# Varying a minibinder against a STAS/SEC14 domain-containing protein

The target is a STAS/SEC14 domain-containing protein from Flavobacteriaceae.

Target sequence: MKLAMVSTFEFSDDVVGIMIDSNVNKKLLDEIHKIIEEKFDREKPMNLFVEIREGVDIPVNIILKDLLFKLKNAARFKKIAVVTCSGIFQKAMKAKDLLMEAEVEVFTHKDRIVAMNWIAE

Starting binder: QSPRRLARALATVARILLSSGGHGSDIAREFAEAAERIERESRDEEDFEERLIEVFQSFYEEAIRRQ

A model of the two together, with the target as the first chain:
């Protein structure tokens, strides 16, 4: 038996925080997307903070599925902060910045506090 | 969001993800052509998205193998 290691937290008004500390498969990604969808507000876009712990593996097909979700819901996001050391995820998130009106920034774990301050502005 | 715009967005992502070397624009063009074919063959948006992800993964794996 393996426990899914996804936490949600709120550290500022209108910021949804997600911590991922286990490898992500399709099932876990679907659960993460449900959590995000449940917090969509019809009147204002959300700020999303996602931290991916070092050592977590995210296959490219999962990154693409997540990207499609965010593109389909682009109007629901105002700012997205991603804390990760994954180079491919960093590139994928930068591509999102080019394709969405949402402000997307990618940070390493050394800059976690900078990311938290930026998403809360 | 129209399937065509989504396919073009993923073609841009393909170029960026595989930006090492000078082959990014060729890969994006090939992916866009495949995506147009998938759009014509798919029955709905979910089917289109699933097939699009599979084709992208194939392009990505092949690109990594060559580099």
């Amino acid at each position: 038996m393996k426990l899914a290691m996804v936490s949600t937290f709120e550290f500022s008004d209108d910021v949804v925080g997600i911590m991922i500390d286990s490898n992500v498969n399709k099932k876990l990604l679907d659960e993460i997307h449900k959590i995000i969808e449940e917090k969509f507000d019809r009147e204002k876009p959300m700020n999303l903070f996602v931290e991916i712990r070092e050592g977590v593996d995210i296959p490219v097909n999962i990154i693409l599925k997540d990207l499609l979700f965010k593109l389909k819901n682009a109007a629901r996001f105002k700012k997205i902060a991603v804390v990760t050391c994954s180079g491919i995820f960093q590139k994928a998130m930068k591509a999102k910045d080019l394709l969405m009106e949402a402000e997307v920034e990618v940070f390493t774990h050394k800059d976690r506090i900078v990311a938290m301050n930026w998403i809360a502005e | 969001q129209s399937p065509r715009r989504l396919a073009r967005a993923l073609a841009t992502v393909a170029r960026i993800l595989l930006s090492s070397g000078g082959h990014g624009s060729d890969i994006a063009r090939e992916f866009a052509e495949a995506a147009e074919r998938i759009e014509r063959e798919s029955r709905d948006e979910e089917d289109f998205e699933e097939r699009l992800i599979e084709v992208f993964q194939s392009f990505y794996e092949e690109a990594i193998r060559r580099q």

Every structure and outcome described here is a model's prediction, not an experimental result.

## The outer surface and the start of helix 1

The first variant is A11R/A32D, in helices 1 and 2 of the binder. Neither alanine has a steady contact with the target. My read on the prediction: probably a gain in affinity.

The new side chains also stay clear of the target. Elsewhere, binder L6 trades target L68 for K72, and binder S20 reaches target K91 while I16 lets go of K91 and A95. The benefit may be indirect, and neither mutation can be credited alone. This variant becomes the working design, the basis for further mutations.

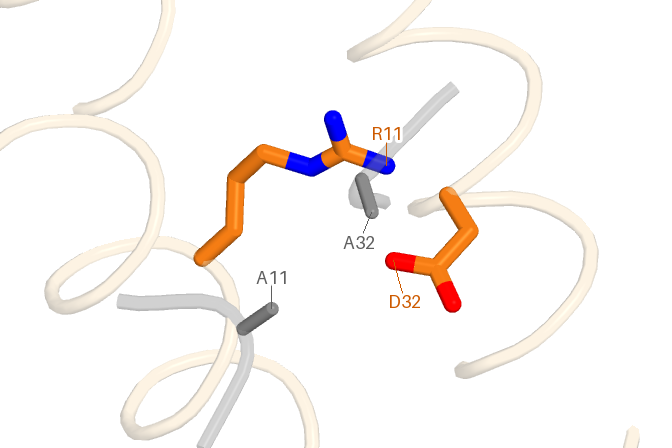
A11R/A32D, with old side chains in gray and new ones in orange; target residues, blue in these close-ups, are too distant to appear here. In every panel, a dashed line is a polar contact in that particular model; a bond that most other predictions lack is treated as absent in the text.

L6F replaces a helix 1 leucine that rests against target L71 and K72. With this mutation, the complex is predicted to form more readily.

F6 keeps both partners. Its larger, flat ring plausibly covers more of the leucine and of the lysine's hydrocarbon stem. Binder Q57 also gains target V60 while losing a hydrogen bond to the backbone of target N61. L6F joins the working design.

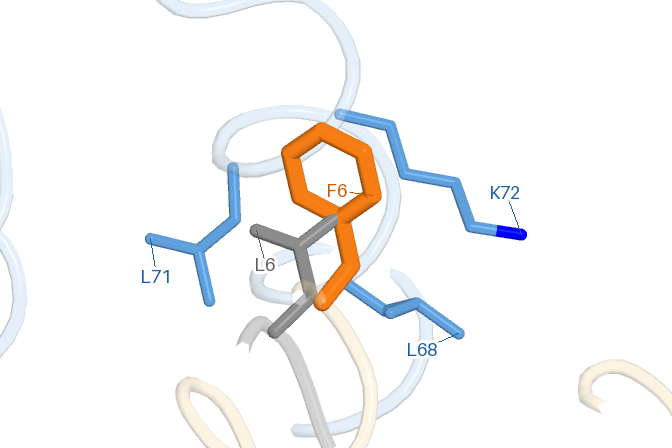
L6F beside target L68, L71 and K72.

## Helix 3 and the far end of helix 1

I53E/F56I changes two residues of helix 3. Binder I53 lies against target N61, L64 and K65, and binder F56 against target V60 and L64. Summed up briefly, the predicted binding is far worse.

No reliable arrangement of the complex emerges. One mutation puts a charge beside target L64 and the other removes an aromatic ring from it, so either could spoil the hydrophobic packing. The pair is dropped.

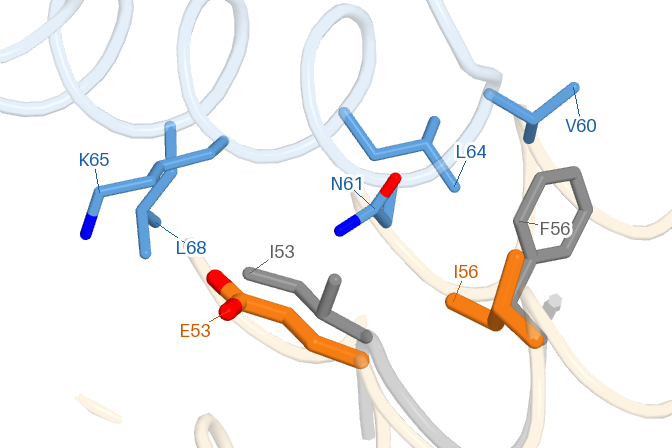
I53E/F56I with target V60, N61, L64, K65 and L68.

Q57Y alters the next residue in helix 3, a glutamine touching target V60 and N61. The model points to a probable loss in affinity.

Y57 reaches the same two residues, and binder V13 gains target L64, so the contacts do not explain the loss. A rigid ring may fit this spot less comfortably than a flexible chain. Q57 stays.

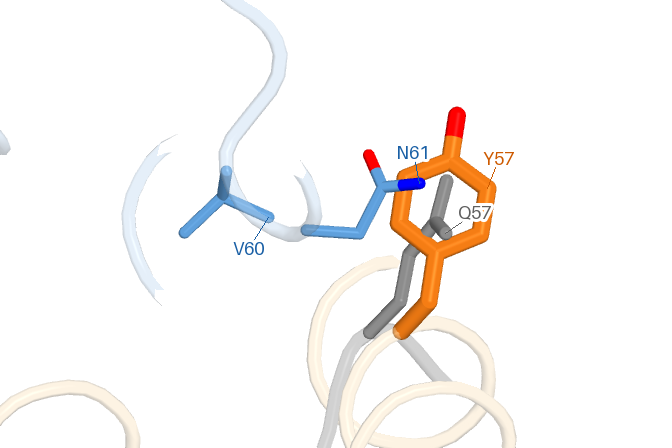
Q57Y next to target V60 and N61.

L17T shortens a helix 1 leucine that meets target I88, K91 and A92. The resulting complex is expected to form less readily.

T17 holds I88 and K91 but loses A92, and the binder settles differently. Its F6 moves from target L71 and K72 to L68, T12 and V13 reach target A95 and A92 respectively, and Q57 leaves target N61. Threonine is shorter, more polar and less suited to a helix, so it probably anchors this end less well. L17 is retained.

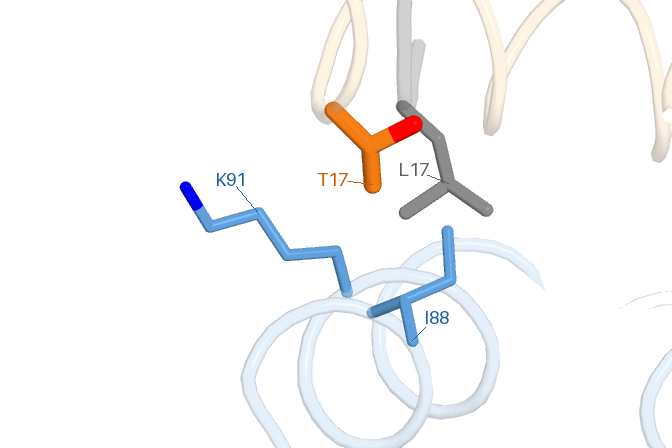
L17T near target I88 and K91, with the old binder superimposed on the new arrangement.

E49R reverses the charge of a helix 3 glutamate that touches target L68 and forms a salt bridge with target K72. The predicted verdict is much worse binding.

The model cannot place this variant with confidence. The likely reason is that an attraction to K72 has become a repulsion between two positive side chains. The working design keeps E49.

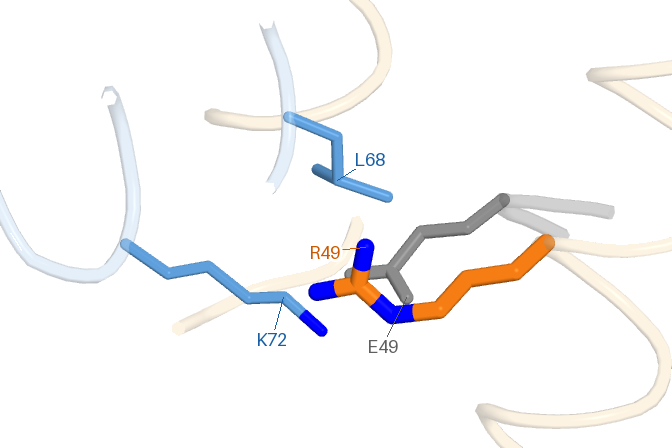
E49R overlaid on the earlier design's arrangement, beside target L68 and K72.

Y60E replaces the binder's helix 3 tyrosine, which lies against target V60 and I88. I read the prediction as a probable large loss in affinity.

Again there is no dependable model of the complex. A tyrosine ring can shield valine and isoleucine from water, whereas glutamate offers less surface and a charge that is costly to bury. That mismatch probably accounts for the result, and Y60 stays.

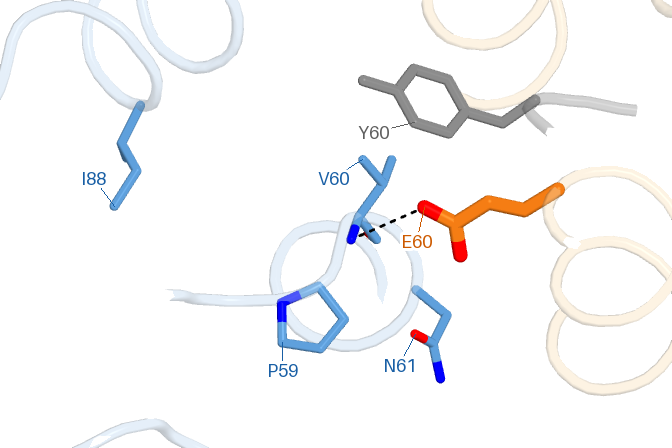
Binder Y60E with target P59, V60, N61 and I88.

## Helix 1 and its flanking loops

L10A trims a helix 1 leucine that currently contacts target L64. If the binder takes this mutation, the complex is predicted to form more readily.

A10 only grazes target L68 and L71, but other residues rearrange. Binder L17 gains target L64 in place of K91, binder I53 gains target L68, and binder Q57 loses target V60. The smaller side chain may let the helices seat better, a reminder that more hydrophobic bulk does not always improve a fit. L10A is carried forward.

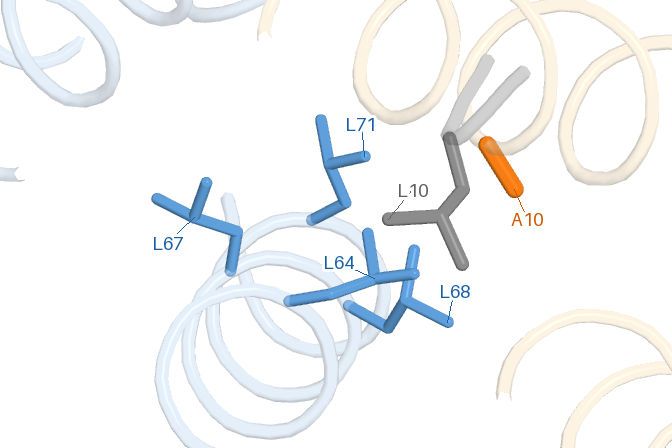
L10A facing target L64, L67, L68 and L71.

Q1M/T12I/H23G changes the binder's N-terminus, a helix 1 position and the loop after that helix. None of the original residues touches the target consistently. In a word, the predicted binding is better.

I12 now sits against target L99, M1 brushes target L71, and G23 makes no steady contact. Extra hydrophobic coverage is a plausible explanation, and glycine might ease the turn, but the three contributions cannot be separated. All three enter the working design.

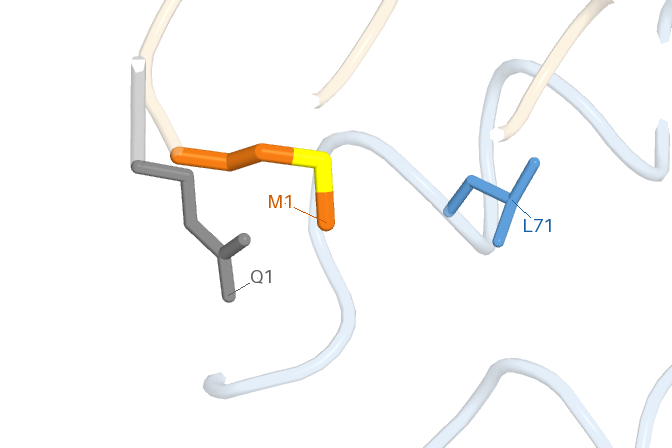
Q1M, one of the three mutations, near target L71.

## The two helices along the target's leucine patch

I16E/I53R puts a charge on each contacting helix. Binder I16 touches target A95, while binder I53 spans target N61, L64, K65 and L68. My reading of the model is that affinity probably falls sharply.

No convincing complex is found. Arginine at 53 would face two leucines and the positive K65, and glutamate at 16 would face a nonpolar alanine. Both variants that charge position 53 fare very badly, which casts suspicion on it, though each carries a second mutation. Both isoleucines remain.

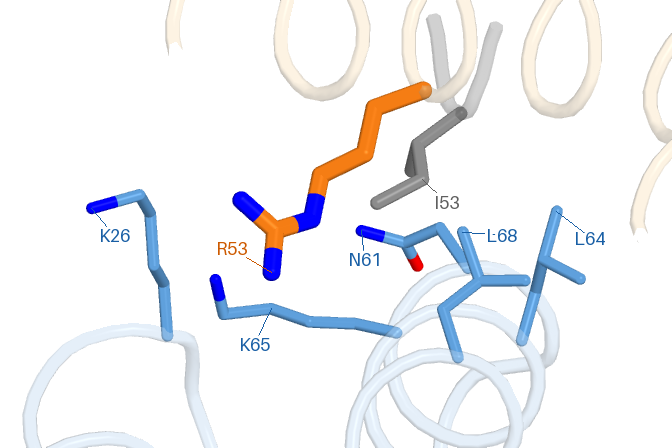
I53R overlaid on the earlier design's arrangement, with target K26, N61, L64, K65 and L68.

V13A/R15E changes two helix 1 residues. Binder V13 nestles among target L67, L71 and L99, while R15 has no steady partner on the target. This complex is expected to form less readily.

The binder sits differently, with A13 on target L64 and E15 on target A95. Binder R8, I12 and I16 pick up target L71, L67 and A92 respectively, while F6 loses target L71 and K72, and A14 loses L64. The new seating appears poorer, though this variant alone cannot show which mutation causes it. Neither is kept.

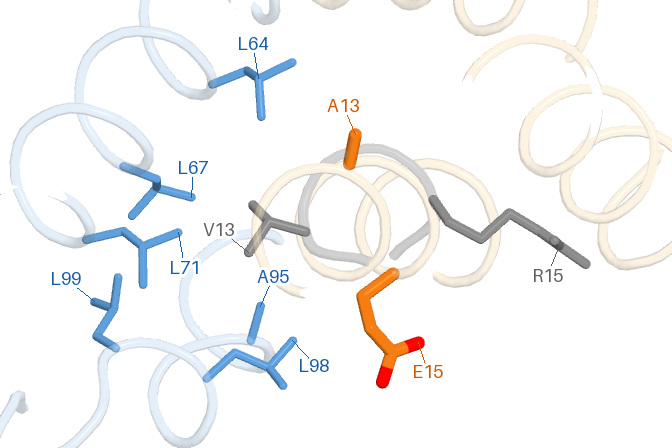
V13A/R15E with target L64, L67, L71, A95, L98 and L99.

E49A removes the charge from the helix 3 glutamate paired with target K72. The one-word summary of its predicted binding is worse.

A49 makes only a glancing contact with target L68, the salt bridge is gone, and binder I53 loses target N61. Removing the charge costs less than reversing it did, which fits the idea that attraction to K72 helps and repulsion does further harm. E49 is retained.

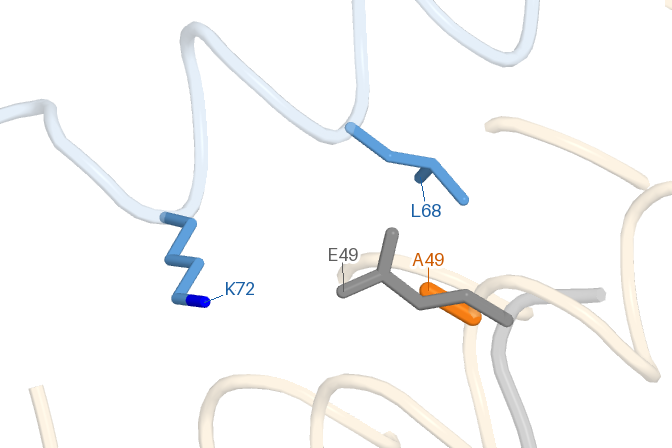
E49A beside target L68 and K72.

V13A now appears alone, shrinking the valine that touches target L67, L71 and L99. My read on this prediction: probably no real difference in affinity.

A13 keeps only L67, and binder F6 loses target L71. Binder A10 and L17 gain target L68 and K91 respectively, which may compensate. The earlier loss with V13A/R15E therefore seems to come from R15E, alone or in combination. With nothing gained, the working design keeps V13.

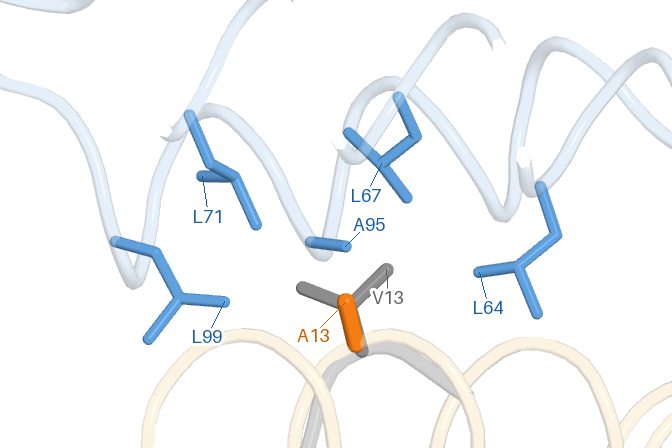
V13A among target L64, L67, L71, A95 and L99.

I16K/Q57L changes the helix 1 isoleucine on target A95 and the helix 3 glutamine on target N61. The complex is predicted to form about as readily as before.

K16 just skims A95, and L57 keeps the contact with N61. Both positions seem to allow some variety, perhaps because they lie near the edge of the interface, although opposing effects could be cancelling. The working design is unchanged.

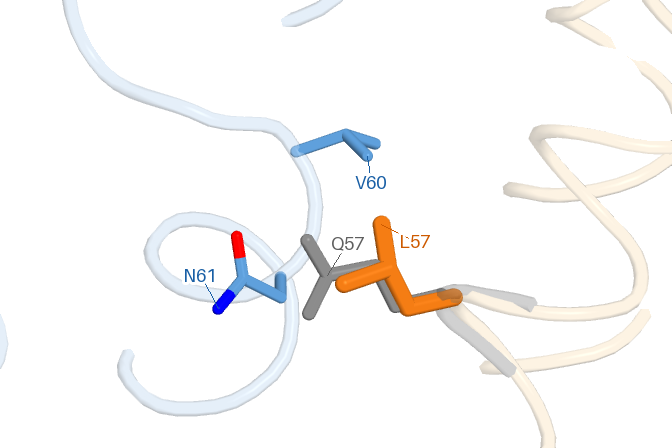
Q57L, one of the two mutations, with target V60 and N61.

V13W/L17Y places two large rings on helix 1. Binder V13 contacts target L67, L71 and L99, and binder L17 now contacts target L64, L67 and A92. Put briefly, the computed binding is far worse.

The model finds no trustworthy way to dock this variant. Both positions face closely packed target side chains, so crowding is the likely problem, though either ring or both could be responsible. The pair is set aside.

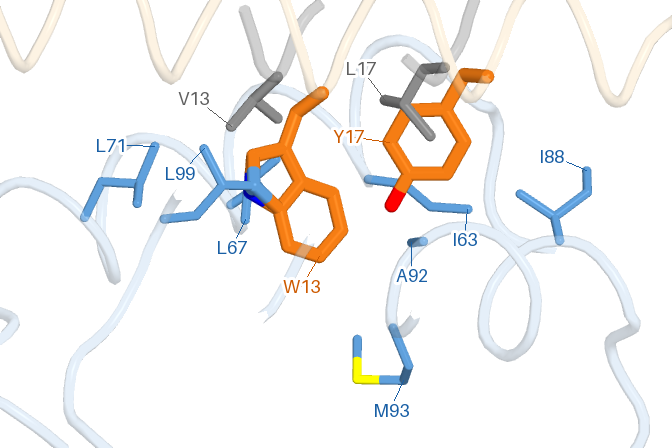
V13W/L17Y with target I63, L67, L71, I88, A92, M93 and L99.

L17E puts a charge on the helix 1 position that rests on target L64, L67 and A92. The prediction reads as a probable steep loss in affinity.

This variant also lacks a well-defined complex. A carboxylate among these nonpolar residues would give up water without finding a partner. Together with L17T, this suggests that position 17 needs a hydrophobic side chain of about leucine's size. L17 stays.

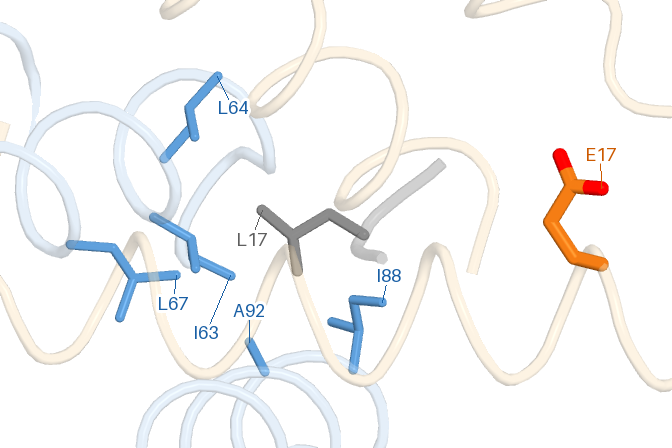
L17E overlaid on the earlier design's arrangement, with target I63, L64, L67, I88 and A92.

## The whole interface

The best design overall is the working design carrying Q1M/L6F/L10A/A11R/T12I/H23G/A32D. It is predicted to bind far better than the starting binder, and its interface is modelled with confidence.

Final binder: MSPRRFARAARIVARILLSSGGGGSDIAREFDEAAERIERESRDEEDFEERLIEVFQSFYEEAIRRQ

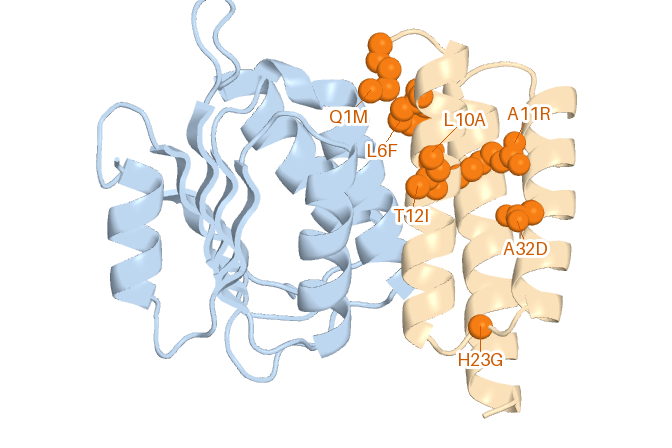
The final complex, with the target in pale blue, the binder in pale orange and the side chains that differ from the start as orange spheres.

The predictions favor a mostly hydrophobic face, built from binder helices 1 and 3, over target V60, L64, L67, L68, L71, A92, A95 and L99. On helix 1, they favor phenylalanine at 6 against target L68, L71 and K72, a small residue at 10, and leucine at 17. Position 13 accepts valine or alanine. Isoleucine at 12 extends the face to target L99, though its benefit is only seen alongside other mutations.

On helix 3, the predictions favor glutamate at 49 to pair with target K72, and tyrosine over glutamate at 60 to cover target V60. Binder I53 and F56 both cover target L64 and are best left hydrophobic, although neither is tested alone. Binder positions 16 and 57 look more permissive.

The changes to avoid, according to the predictions, are polar or acidic residues at binder position 17, a positive charge or the loss of the acid at 49, glutamate at 60 and tyrosine at 57. Evidence from combined mutations also argues against a charge at 53, glutamate at 15, and large rings at 13 and 17 together.